# Nanobody design review: DUF5675 domain-containing protein

Target sequence: MELVLDRNPTVNECTIGGLFVDGVFECFTLEDAIRETKIAGRTAIPPGRYRITLENSPRFGPDTITINGVPGFTGVRMHAGNDIDDTEGCPLVGAQVVGQRIVGGTSRPALHALKTKVIGAIRSRGESCWITVNNPD

Starting nanobody, numbered sequentially along the chain: QVKLQESGGGLVQPGGSLRLSCASSVPISSLIIMGWYRQAPGKQRELVAGIFGKGFTQYADSVKGRFTISRDDAKNTVFLQMNSLTTEDTAVYYCNARQLRRRQVEKYWGQGTQVTVSS

The two are predicted to dock like this:
């Protein structure tokens, strides 16, 4: 399974993107600012291709979508939230975006739909799952 | 190559409306994202509205409730309906499209259409 995260330019410390699963649009993403020099808790992960695993998280529970091998980051997870105050460098997911914010009530359904697909690929079909993160330019 | 052609710009009074069109040289069903950006004099280009797939839309806070993005697959066209226009909406409006090729996103731009909101 191939995930692609296509970022728009950072605006007001917030980066909105589109997430695609095997070439099909899945949901929006919301991340912290794209930076050349990391500011802890306020920086989007670097562009690259990373392996996805399903990990048990004390905070987010079983089958948490985890992005691995990210230079300078540990514990990068895709989870629910609505704005940059809800993330410390992790991509948030949502079905609708207005301005620099995921529309309330759309984040958890989008995460559930994404998790269902990733769980199906990894647990049921024994596939590897990867995410490619693309910067706007 | 995807070619994009904007139309519908012009001069309008404050409080007025315009409808921008972006015609695509390829079926818009083959594009992952289409959207509208704008650039005012002395400012950076900013996202105005995006449409992804069938029902995923994105709007800048400054246009929410006034602008509506839509698509017509039969006409191969994306529209921007702009209502309650103010002088702050004066800019060149650019159509953008994105095509996913394996793991790479290819981006295409139109030439732009001028929108001027003035008394």
């Amino acid at each position: 399974m191939e995930l692609v995260l296509d970022r728009n330019p950072t605006v007001n410390e917030c980066t909105i993107g589109g997430l695609f699963v095997d070439g099909v649009f899945e949901c929006f993403t919301l991340e912290d600012a794209i930076r050349e020099t990391k500011i802890a808790g306020r920086t989007a992960i670097p562009p690259g291709r990373y392996r996805i695993t399903l990990e048990n998280s004390p905070r987010f529970g079983p089958d948490t979508i985890t992005i691995n091998g990210v230079p300078g980051f540990t514990g990068v997870r895709m989870h629910a939230g609505n704005d940059i105050d809800d993330t410390e460098g992790c991509p948030l997911v949502g079905a609708q975006v207005v301005g620099q914010r995921i529309v309330g009530g759309t984040s958890r359904p989008a995460l559930h739909a994404l998790k269902t697909k990733v769980i199906g690929a990894i647990r049921s079909r024994g596939e590897s799952c990867w995410i490619t993160v693309n910067n706007p330019d | 190559q995807v070619k994009l052609q904007e139309s519908g710009g012009g001069l309008v009074q404050p409080g007025g409306s315009l409808r921008l069109s972006c015609a695509s040289s390829v079926p818009i069903s083959s594009l992952i994202i289409m959207g509208w950006y704008r650039q005012a004099p002395g400012k950076q280009r900013e996202l105005v509205a995006g449409i992804f797939g069938k029902g995923f839309t994105q709007y800048a806070d400054s246009v929410k409730g006034r602008f509506t993005i839509s698509r017509d697959d039969a006409k191969n066209t994306v529209f921007l309906q702009m209502n309650s226009l103010t002088t702050e909406d004066t800019a060149v409006y650019y159509c953008n499209a994105r095509q996913l090729r394996r793991r790479q996103v290819e981006k295409y731009w139109g030439q732009g259409t001028q929108v001027t909101v003035s008394s």

All structures and binding effects here are model predictions, and none should be taken as an experimental finding.

## 1. Candidate L100K/K107W

Binding with L100K/K107W is predicted to worsen sharply. In the starting design, CDR3 residue L100 rests against target V4, F20 and G23, while K107 only grazes target D6 and the chain's C-terminal end. The candidate cannot be placed reliably on the target. A charged lysine may suit the nonpolar patch poorly, but the tryptophan could also be responsible. The starting design remains the parent sequence.

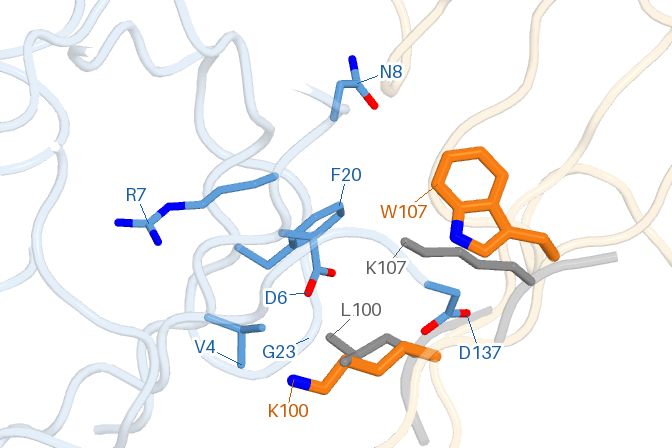
L100K/K107W near target V4, D6, F20, G23 and D137, with old side chains in gray, new ones in orange and target residues in blue. The close-ups each come from a single predicted structure, whose polar contacts are dashed; only those that persist from model to model count as bonds in the text.

## 2. Candidate Y59P

Y59P is likely a setback for binding. The backbone of CDR2 residue Y59 hydrogen-bonds to the backbone of target G99, and with proline the model finds no dependable binding arrangement. Proline lacks an amide hydrogen and restricts the chain, so the trouble plausibly lies in the backbone. The parent sequence keeps Y59.

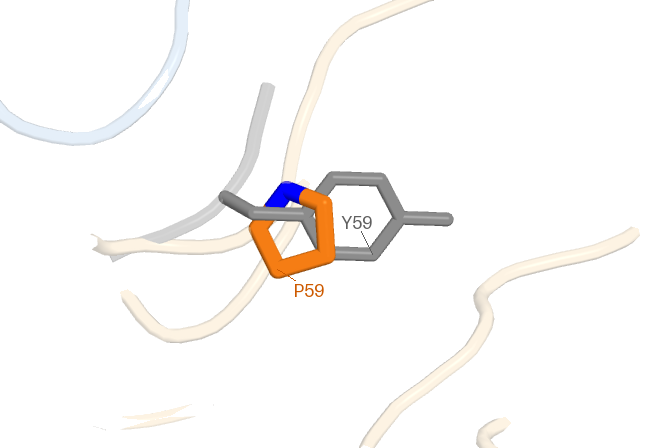
Y59P laid onto the parent's pose, with no target residue close enough to draw.

## 3. Candidate R98Y

From what the model says, R98Y likely diminishes binding greatly. R98, in CDR3, lies against target D6, forms a salt bridge with it and hydrogen-bonds to target N8. The tyrosine variant has no trustworthy pose. A neutral ring cannot pair with aspartate as arginine does, which suggests that this site needs a flexible, positively charged side chain. R98 stays.

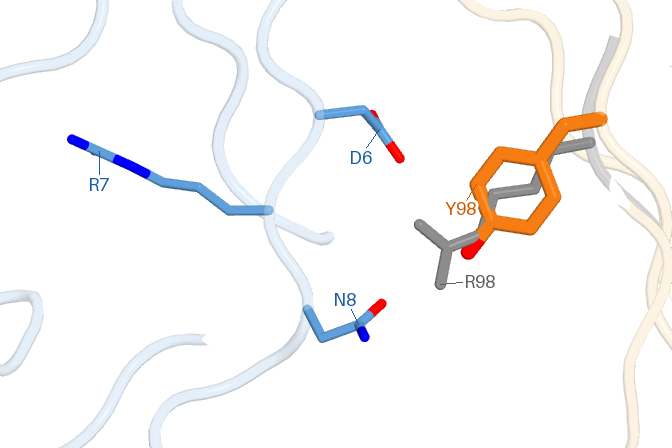
R98Y beside target D6, R7 and N8.

## 4. Candidate F52Y/Q58M

The short version for F52Y/Q58M: likely better binding. In CDR2, F52 sits against target F25 and F28. Tyrosine keeps those contacts, extends to target G18 and F20, and hydrogen-bonds to target N8 and the G18 backbone. M58 retains the contact Q58 makes with target I16 and adds one with N8.

Tyrosine seems suited to an aromatic patch with polar groups at its edge, and methionine to a nonpolar neighbor, though their contributions cannot be separated. This candidate becomes the parent sequence.

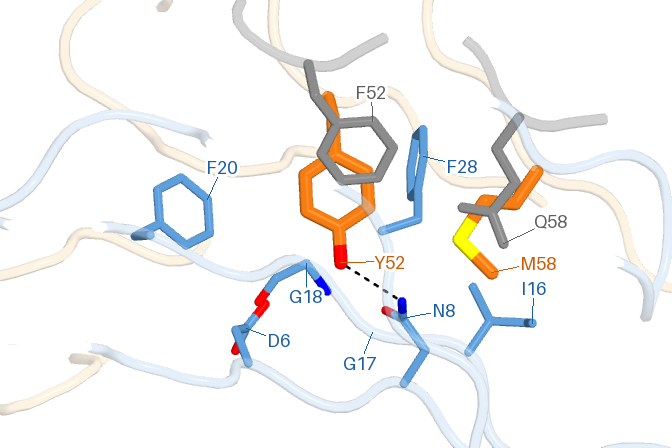
F52Y/Q58M among target D6, N8, I16, G17, G18, F20 and F28.

## 5. Candidate Y59W/L100F

Against the target, the Y59W/L100F variant is predicted to perform worse than the parent sequence. Y59 now only brushes target Q100, whereas W59 makes backbone hydrogen bonds with target V97 and G99. F100 keeps leucine's contacts with target V4 and G23 but loses F20.

Elsewhere, binder M58 reaches target V97 and binder K107 pairs with target D6. However, binder Y52 loses its hold on target N8 and G18, and R98 no longer packs against D6. The larger rings may gain peripheral contacts at the expense of central ones. Neither is kept.

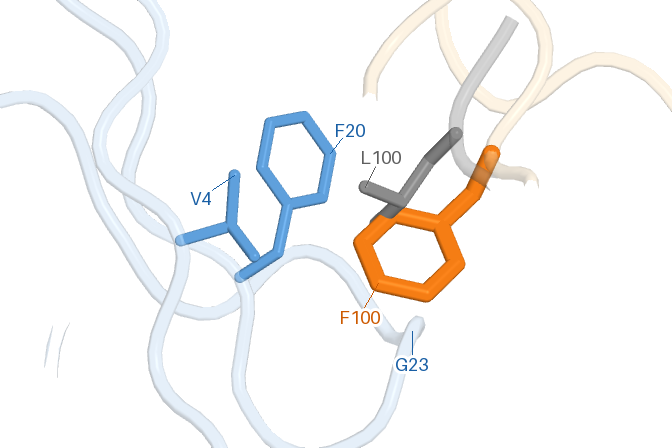
L100F beside target V4, F20 and G23.

## 6. Candidate K107N

The K107N variant is expected to bind the target much more tightly than the parent sequence. In the parent, this CDR3 lysine forms a salt bridge with target D137 and a hydrogen bond to the target N135 backbone. Asparagine simply rests against D137.

Backbone hydrogen bonds return between binder Y59 and target G99 and between binder R103 and target N134, while packing is lost between binder R98 and target D6 and between binder V105 and target N134. The shorter side chain may let CDR3 settle better, but the contacts do not explain so large a gain. K107N joins the parent sequence.

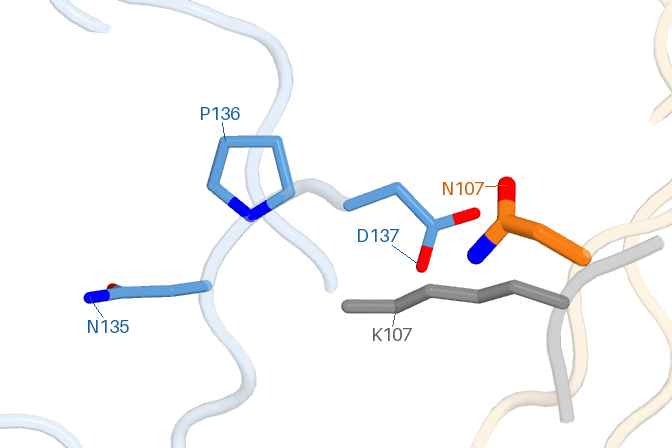
K107N beside target N135, P136 and D137.

## 7. Candidate Y52V/R102K

Binding with Y52V/R102K worsens considerably in the prediction. Y52 spans target G18, F25 and F28 and hydrogen-bonds to N8, while valine reaches only F25. CDR3 position 102 hardly meets target V4 as either arginine or lysine.

Binder L100 picks up target G23, but binder L47 and M58 lose target N8 and I16, respectively. A short, branched, nonpolar residue may fit position 52 poorly, although R102K is not ruled out. The parent sequence stands.

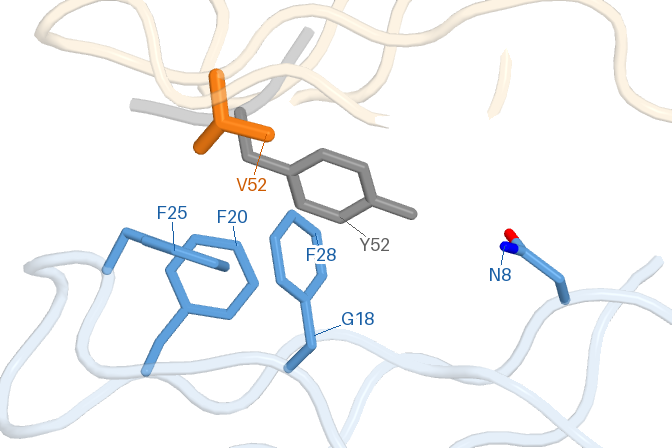
Y52V facing target N8, G18, F20, F25 and F28.

## 8. Candidate Y52S/R98D

Y52S/R98D is likely a major setback for binding. It removes the binder's Y52 ring from the target's aromatic patch and replaces the arginine paired with target D6. No reliable complex emerges. Aspartate would be expected to repel D6, consistent with a need for positive charge at position 98, though the serine may contribute too. Both replacements are dropped.

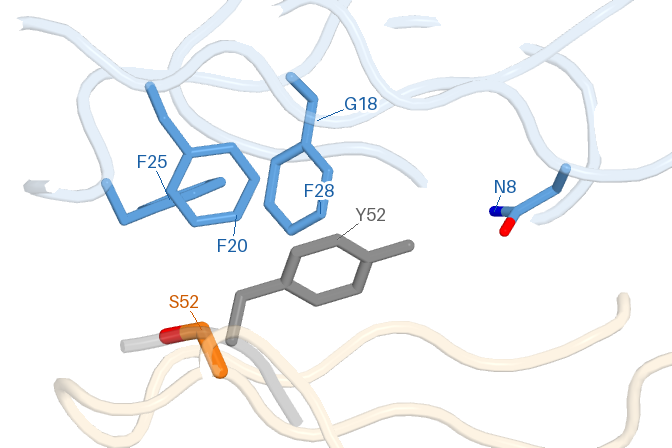
Y52S laid onto the parent's pose, near target N8, G18, F20, F25 and F28.

## 9. Candidate I33F/G53N

According to the model, I33F/G53N likely enhances binding. In CDR1, I33 lies against target F20, whereas F33 only skims target D6 and N8. In CDR2, G53 scarcely reaches target F25, whereas N53 hydrogen-bonds to the backbones of target G23 and F25. Binder Y37, Y52 and K54 also gain contacts with target P9, F20 and V24, respectively.

An asparagine amide is a natural partner for exposed backbone, but phenylalanine could help indirectly by shifting its neighbors. The pair is carried forward together as the new parent sequence.

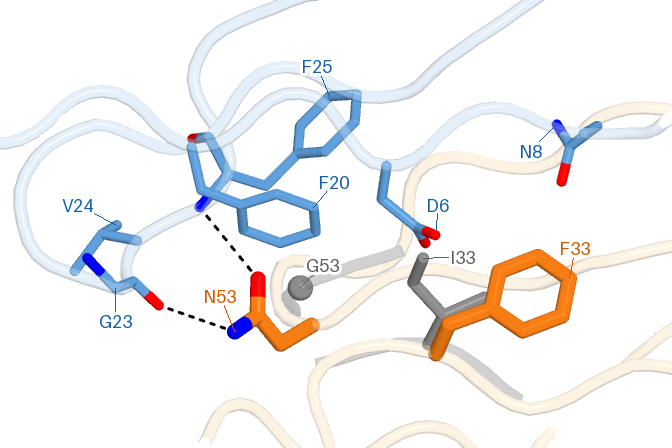
I33F/G53N near target D6, N8, F20, G23, V24 and F25.

## 10. Candidate N53R

The short version for N53R: likely no change in binding. Arginine gives up the hydrogen bonds to the target G23 and F25 backbones, and binder K54 leaves target V24. Meanwhile, binder Y52 moves against target D6 and hydrogen-bonds to its side chain and backbone. These changes may offset each other, so the N53 bonds appear replaceable. The parent sequence retains N53.

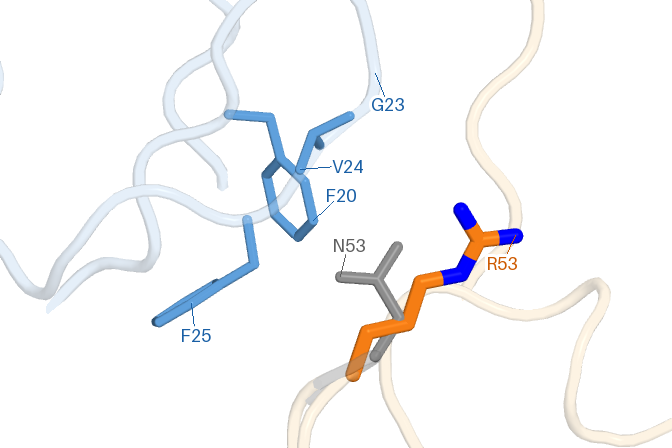
N53R beside target F20, G23, V24 and F25.

## 11. Candidate Y52N

Against the target, the Y52N variant is computed to perform on par with the parent sequence. Asparagine touches only target F25, giving up tyrosine's hydrogen bond to N8 and its packing on G18, F20 and F28. Binder N53 takes up target F20, and binder I32 gains target D6.

Neighbors may be compensating, with help from an N53 that the valine and serine candidates lack. Tyrosine is evidently dispensable in this background, but with no gain from replacing it, Y52 stays.

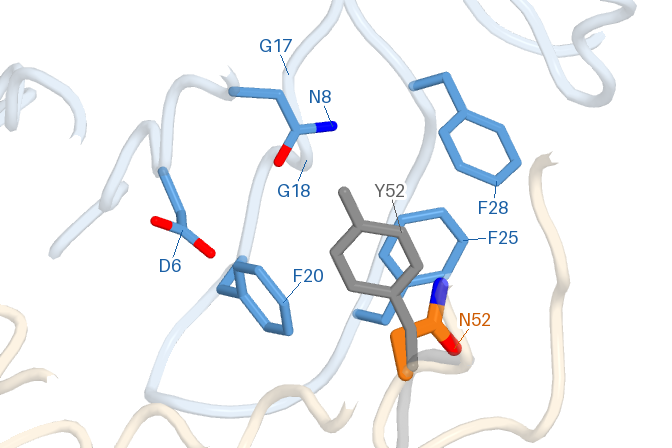
Y52N among target D6, N8, G17, G18, F20, F25 and F28.

## 12. Candidate R98P/L100Y

The R98P/L100Y variant is predicted to bind far less tightly than the parent sequence. The nanobody adopts a different pose, in which P98 meets target F28 and Q96 and arginine's bonds to D6 and N8 are gone. Y100 leaves leucine's place at target V4 for G17, G18, F20, F25 and F28, hydrogen-bonding to N8 and the D6 backbone.

Tyrosine thus occupies much of the patch that binder Y52 covers in the parent. Its extensive contacts apparently cannot make up for the lost charge pair and altered pose. Neither replacement is retained.

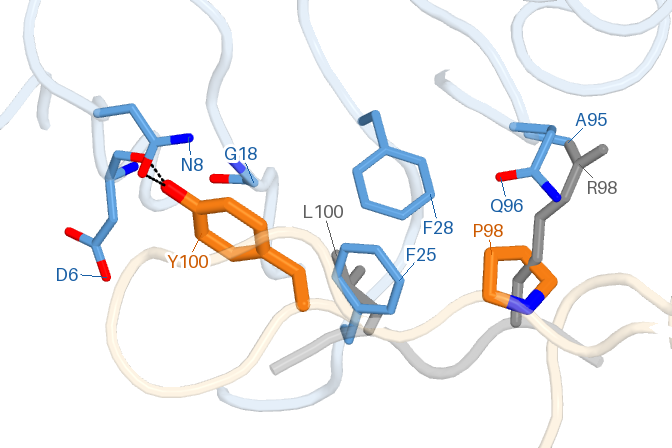
R98P/L100Y with the old binder laid onto the new pose, near target D6, N8, G18, F25, F28, A95 and Q96.

## 13. Candidate M58L/R98K

Binding with M58L/R98K is expected to worsen. L58 contacts target F28 just as M58 now does, and K98 preserves the salt bridge to target D6 and the hydrogen bond to N8. The only loss is the backbone hydrogen bond from binder V105 to target N134.

Lysine may reproduce arginine's geometry imperfectly, or leucine may fit less well than methionine. The contacts do not settle which. The parent sequence is unchanged.

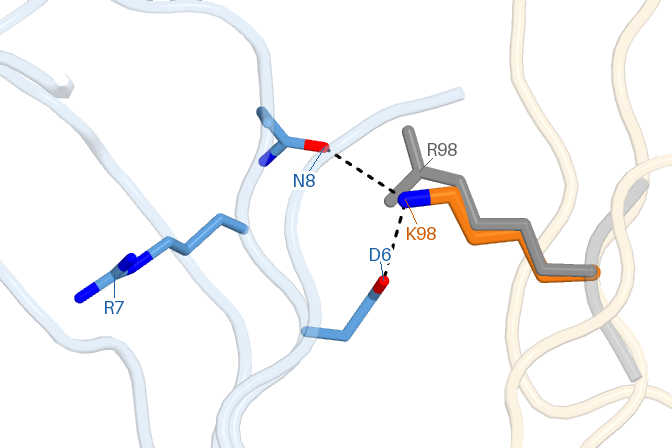
R98K beside target D6, R7 and N8.

## 14. Candidate Y52K/R103F

Y52K/R103F is likely a severe setback for binding. In the parent, CDR3 residue R103 lies against target E2, R49 and T132, despite sharing R49's charge, and makes a backbone hydrogen bond to target N134. The candidate has no convincing pose. Lysine brings charge to the aromatic patch under Y52, and phenylalanine brings a nonpolar ring to a polar site. Either mismatch could be responsible, and both replacements are discarded.

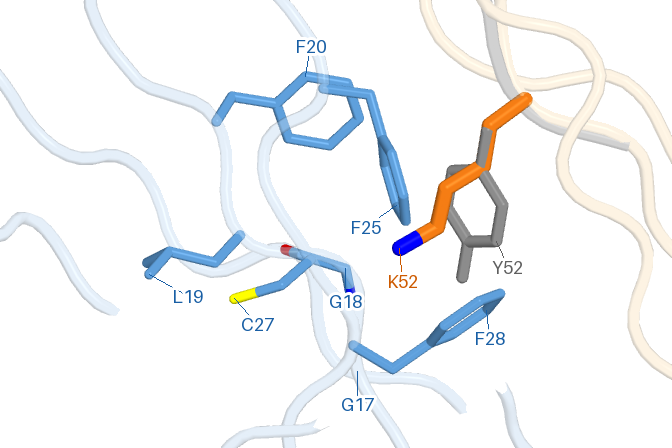
Y52K laid onto the parent's pose, near target G17, G18, L19, F20, F25, C27 and F28.

## 15. Candidate F56L/M58I

From what the model says, F56L/M58I likely has no effect on binding. In CDR2, L56 keeps phenylalanine's contacts with target F25 and F28, and I58 keeps methionine's contact with F28. Binder I32 gains target D6. This part of the patch seems to accept aliphatic as well as aromatic side chains. The parent sequence keeps F56 and M58.

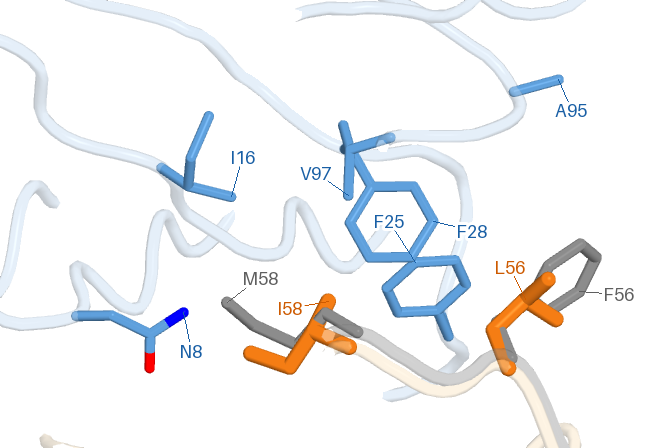
F56L/M58I near target N8, I16, F25, F28, A95 and V97.

## 16. Candidate Y52F/N53R

The short version for Y52F/N53R: likely much worse binding. F52 packs against target N8, G17, G18 and F28 but loses F20, F25 and the hydrogen bond to N8. R53 lies on target F20 and F25 without asparagine's backbone bonds. Binder K54 and K64 lose target V24 and V98, while binder I32 and L47 gain target D6 and P9.

Because N53R alone is neutral, the loss points to Y52F in this setting. Phenylalanine cannot make the hydrogen bonds to target D6 that tyrosine makes alongside R53. Since Y52N is also tolerated, the loop may need a hydrogen-bonding residue at 52, or N53 to support it. The parent sequence stands.

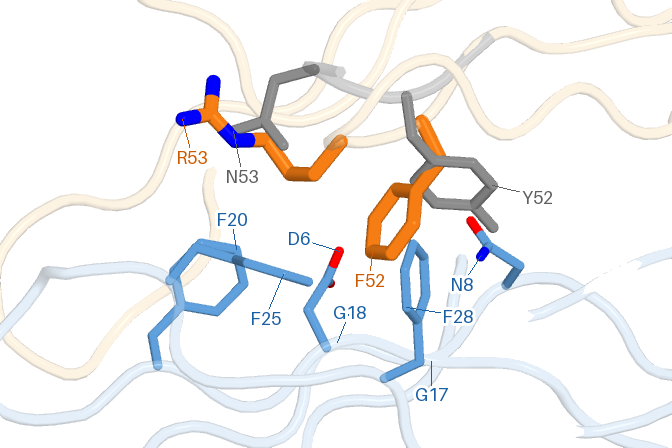
Y52F/N53R with the old binder laid onto the new pose, near target D6, N8, G17, G18, F20, F25 and F28.

## 17. Candidate Y59N

Against the target, the Y59N variant is modelled as performing on par with the parent sequence. Both residues make only glancing contact with target G99, and binder I32 gains target D6. The tyrosine ring seems to contribute little, which fits a backbone explanation for the proline result. Y59 is retained.

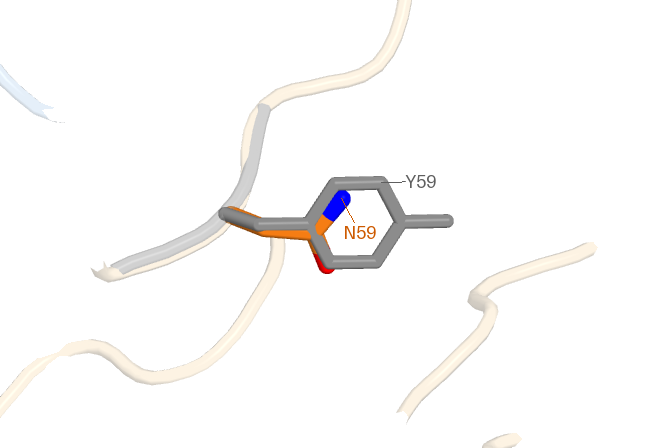
Y59N, with no target residue close enough to draw.

## What the predictions favor

The best design is candidate 9, which carries I33F/F52Y/G53N/Q58M/K107N. It has a confidently modelled interface and is predicted to bind far better than the starting design.

Final sequence: QVKLQESGGGLVQPGGSLRLSCASSVPISSLIFMGWYRQAPGKQRELVAGIYNKGFTMYADSVKGRFTISRDDAKNTVFLQMNSLTTEDTAVYYCNARQLRRRQVENYWGQGTQVTVSS

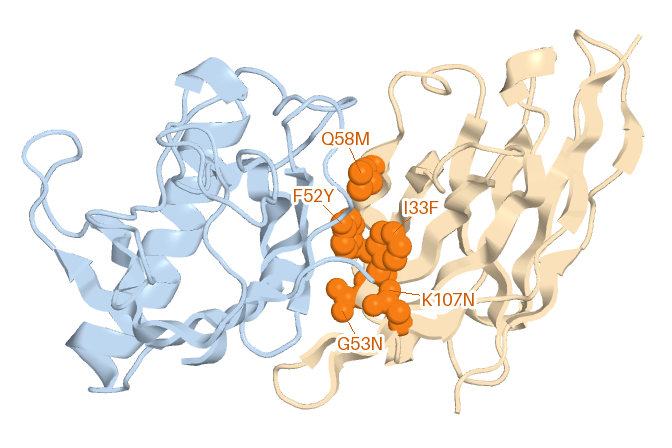
The whole final complex, with the target in pale blue, the binder in pale orange and side chains that differ from the start as orange spheres.

The predictions favor arginine at binder position 98, paired with target D6 and N8. Every candidate that replaces it fares worse, although only R98Y is tested alone. They also favor a short, neutral asparagine over lysine at 107, beside target D137, even at the cost of a salt bridge. L100 against target V4 and R103 near target E2, R49 and N134 are worth keeping, with the caveat that their unfavorable replacements all come in pairs.

Over target F20, F25 and F28, the predictions favor nonpolar CDR2 packing with hydrogen bonds at its edge. Binder Y52 and N53 provide those bonds, and either tolerates certain single replacements. Positions 56 and 58 suit hydrophobic side chains, with F56/M58 and L56/I58 performing alike. The changes to avoid are loss of the positive charge at 98, proline at 59 and F52 together with R53. Valine, serine or lysine at 52 and lysine or large rings at 100 also warrant caution, since each appears only in candidates predicted to bind worse.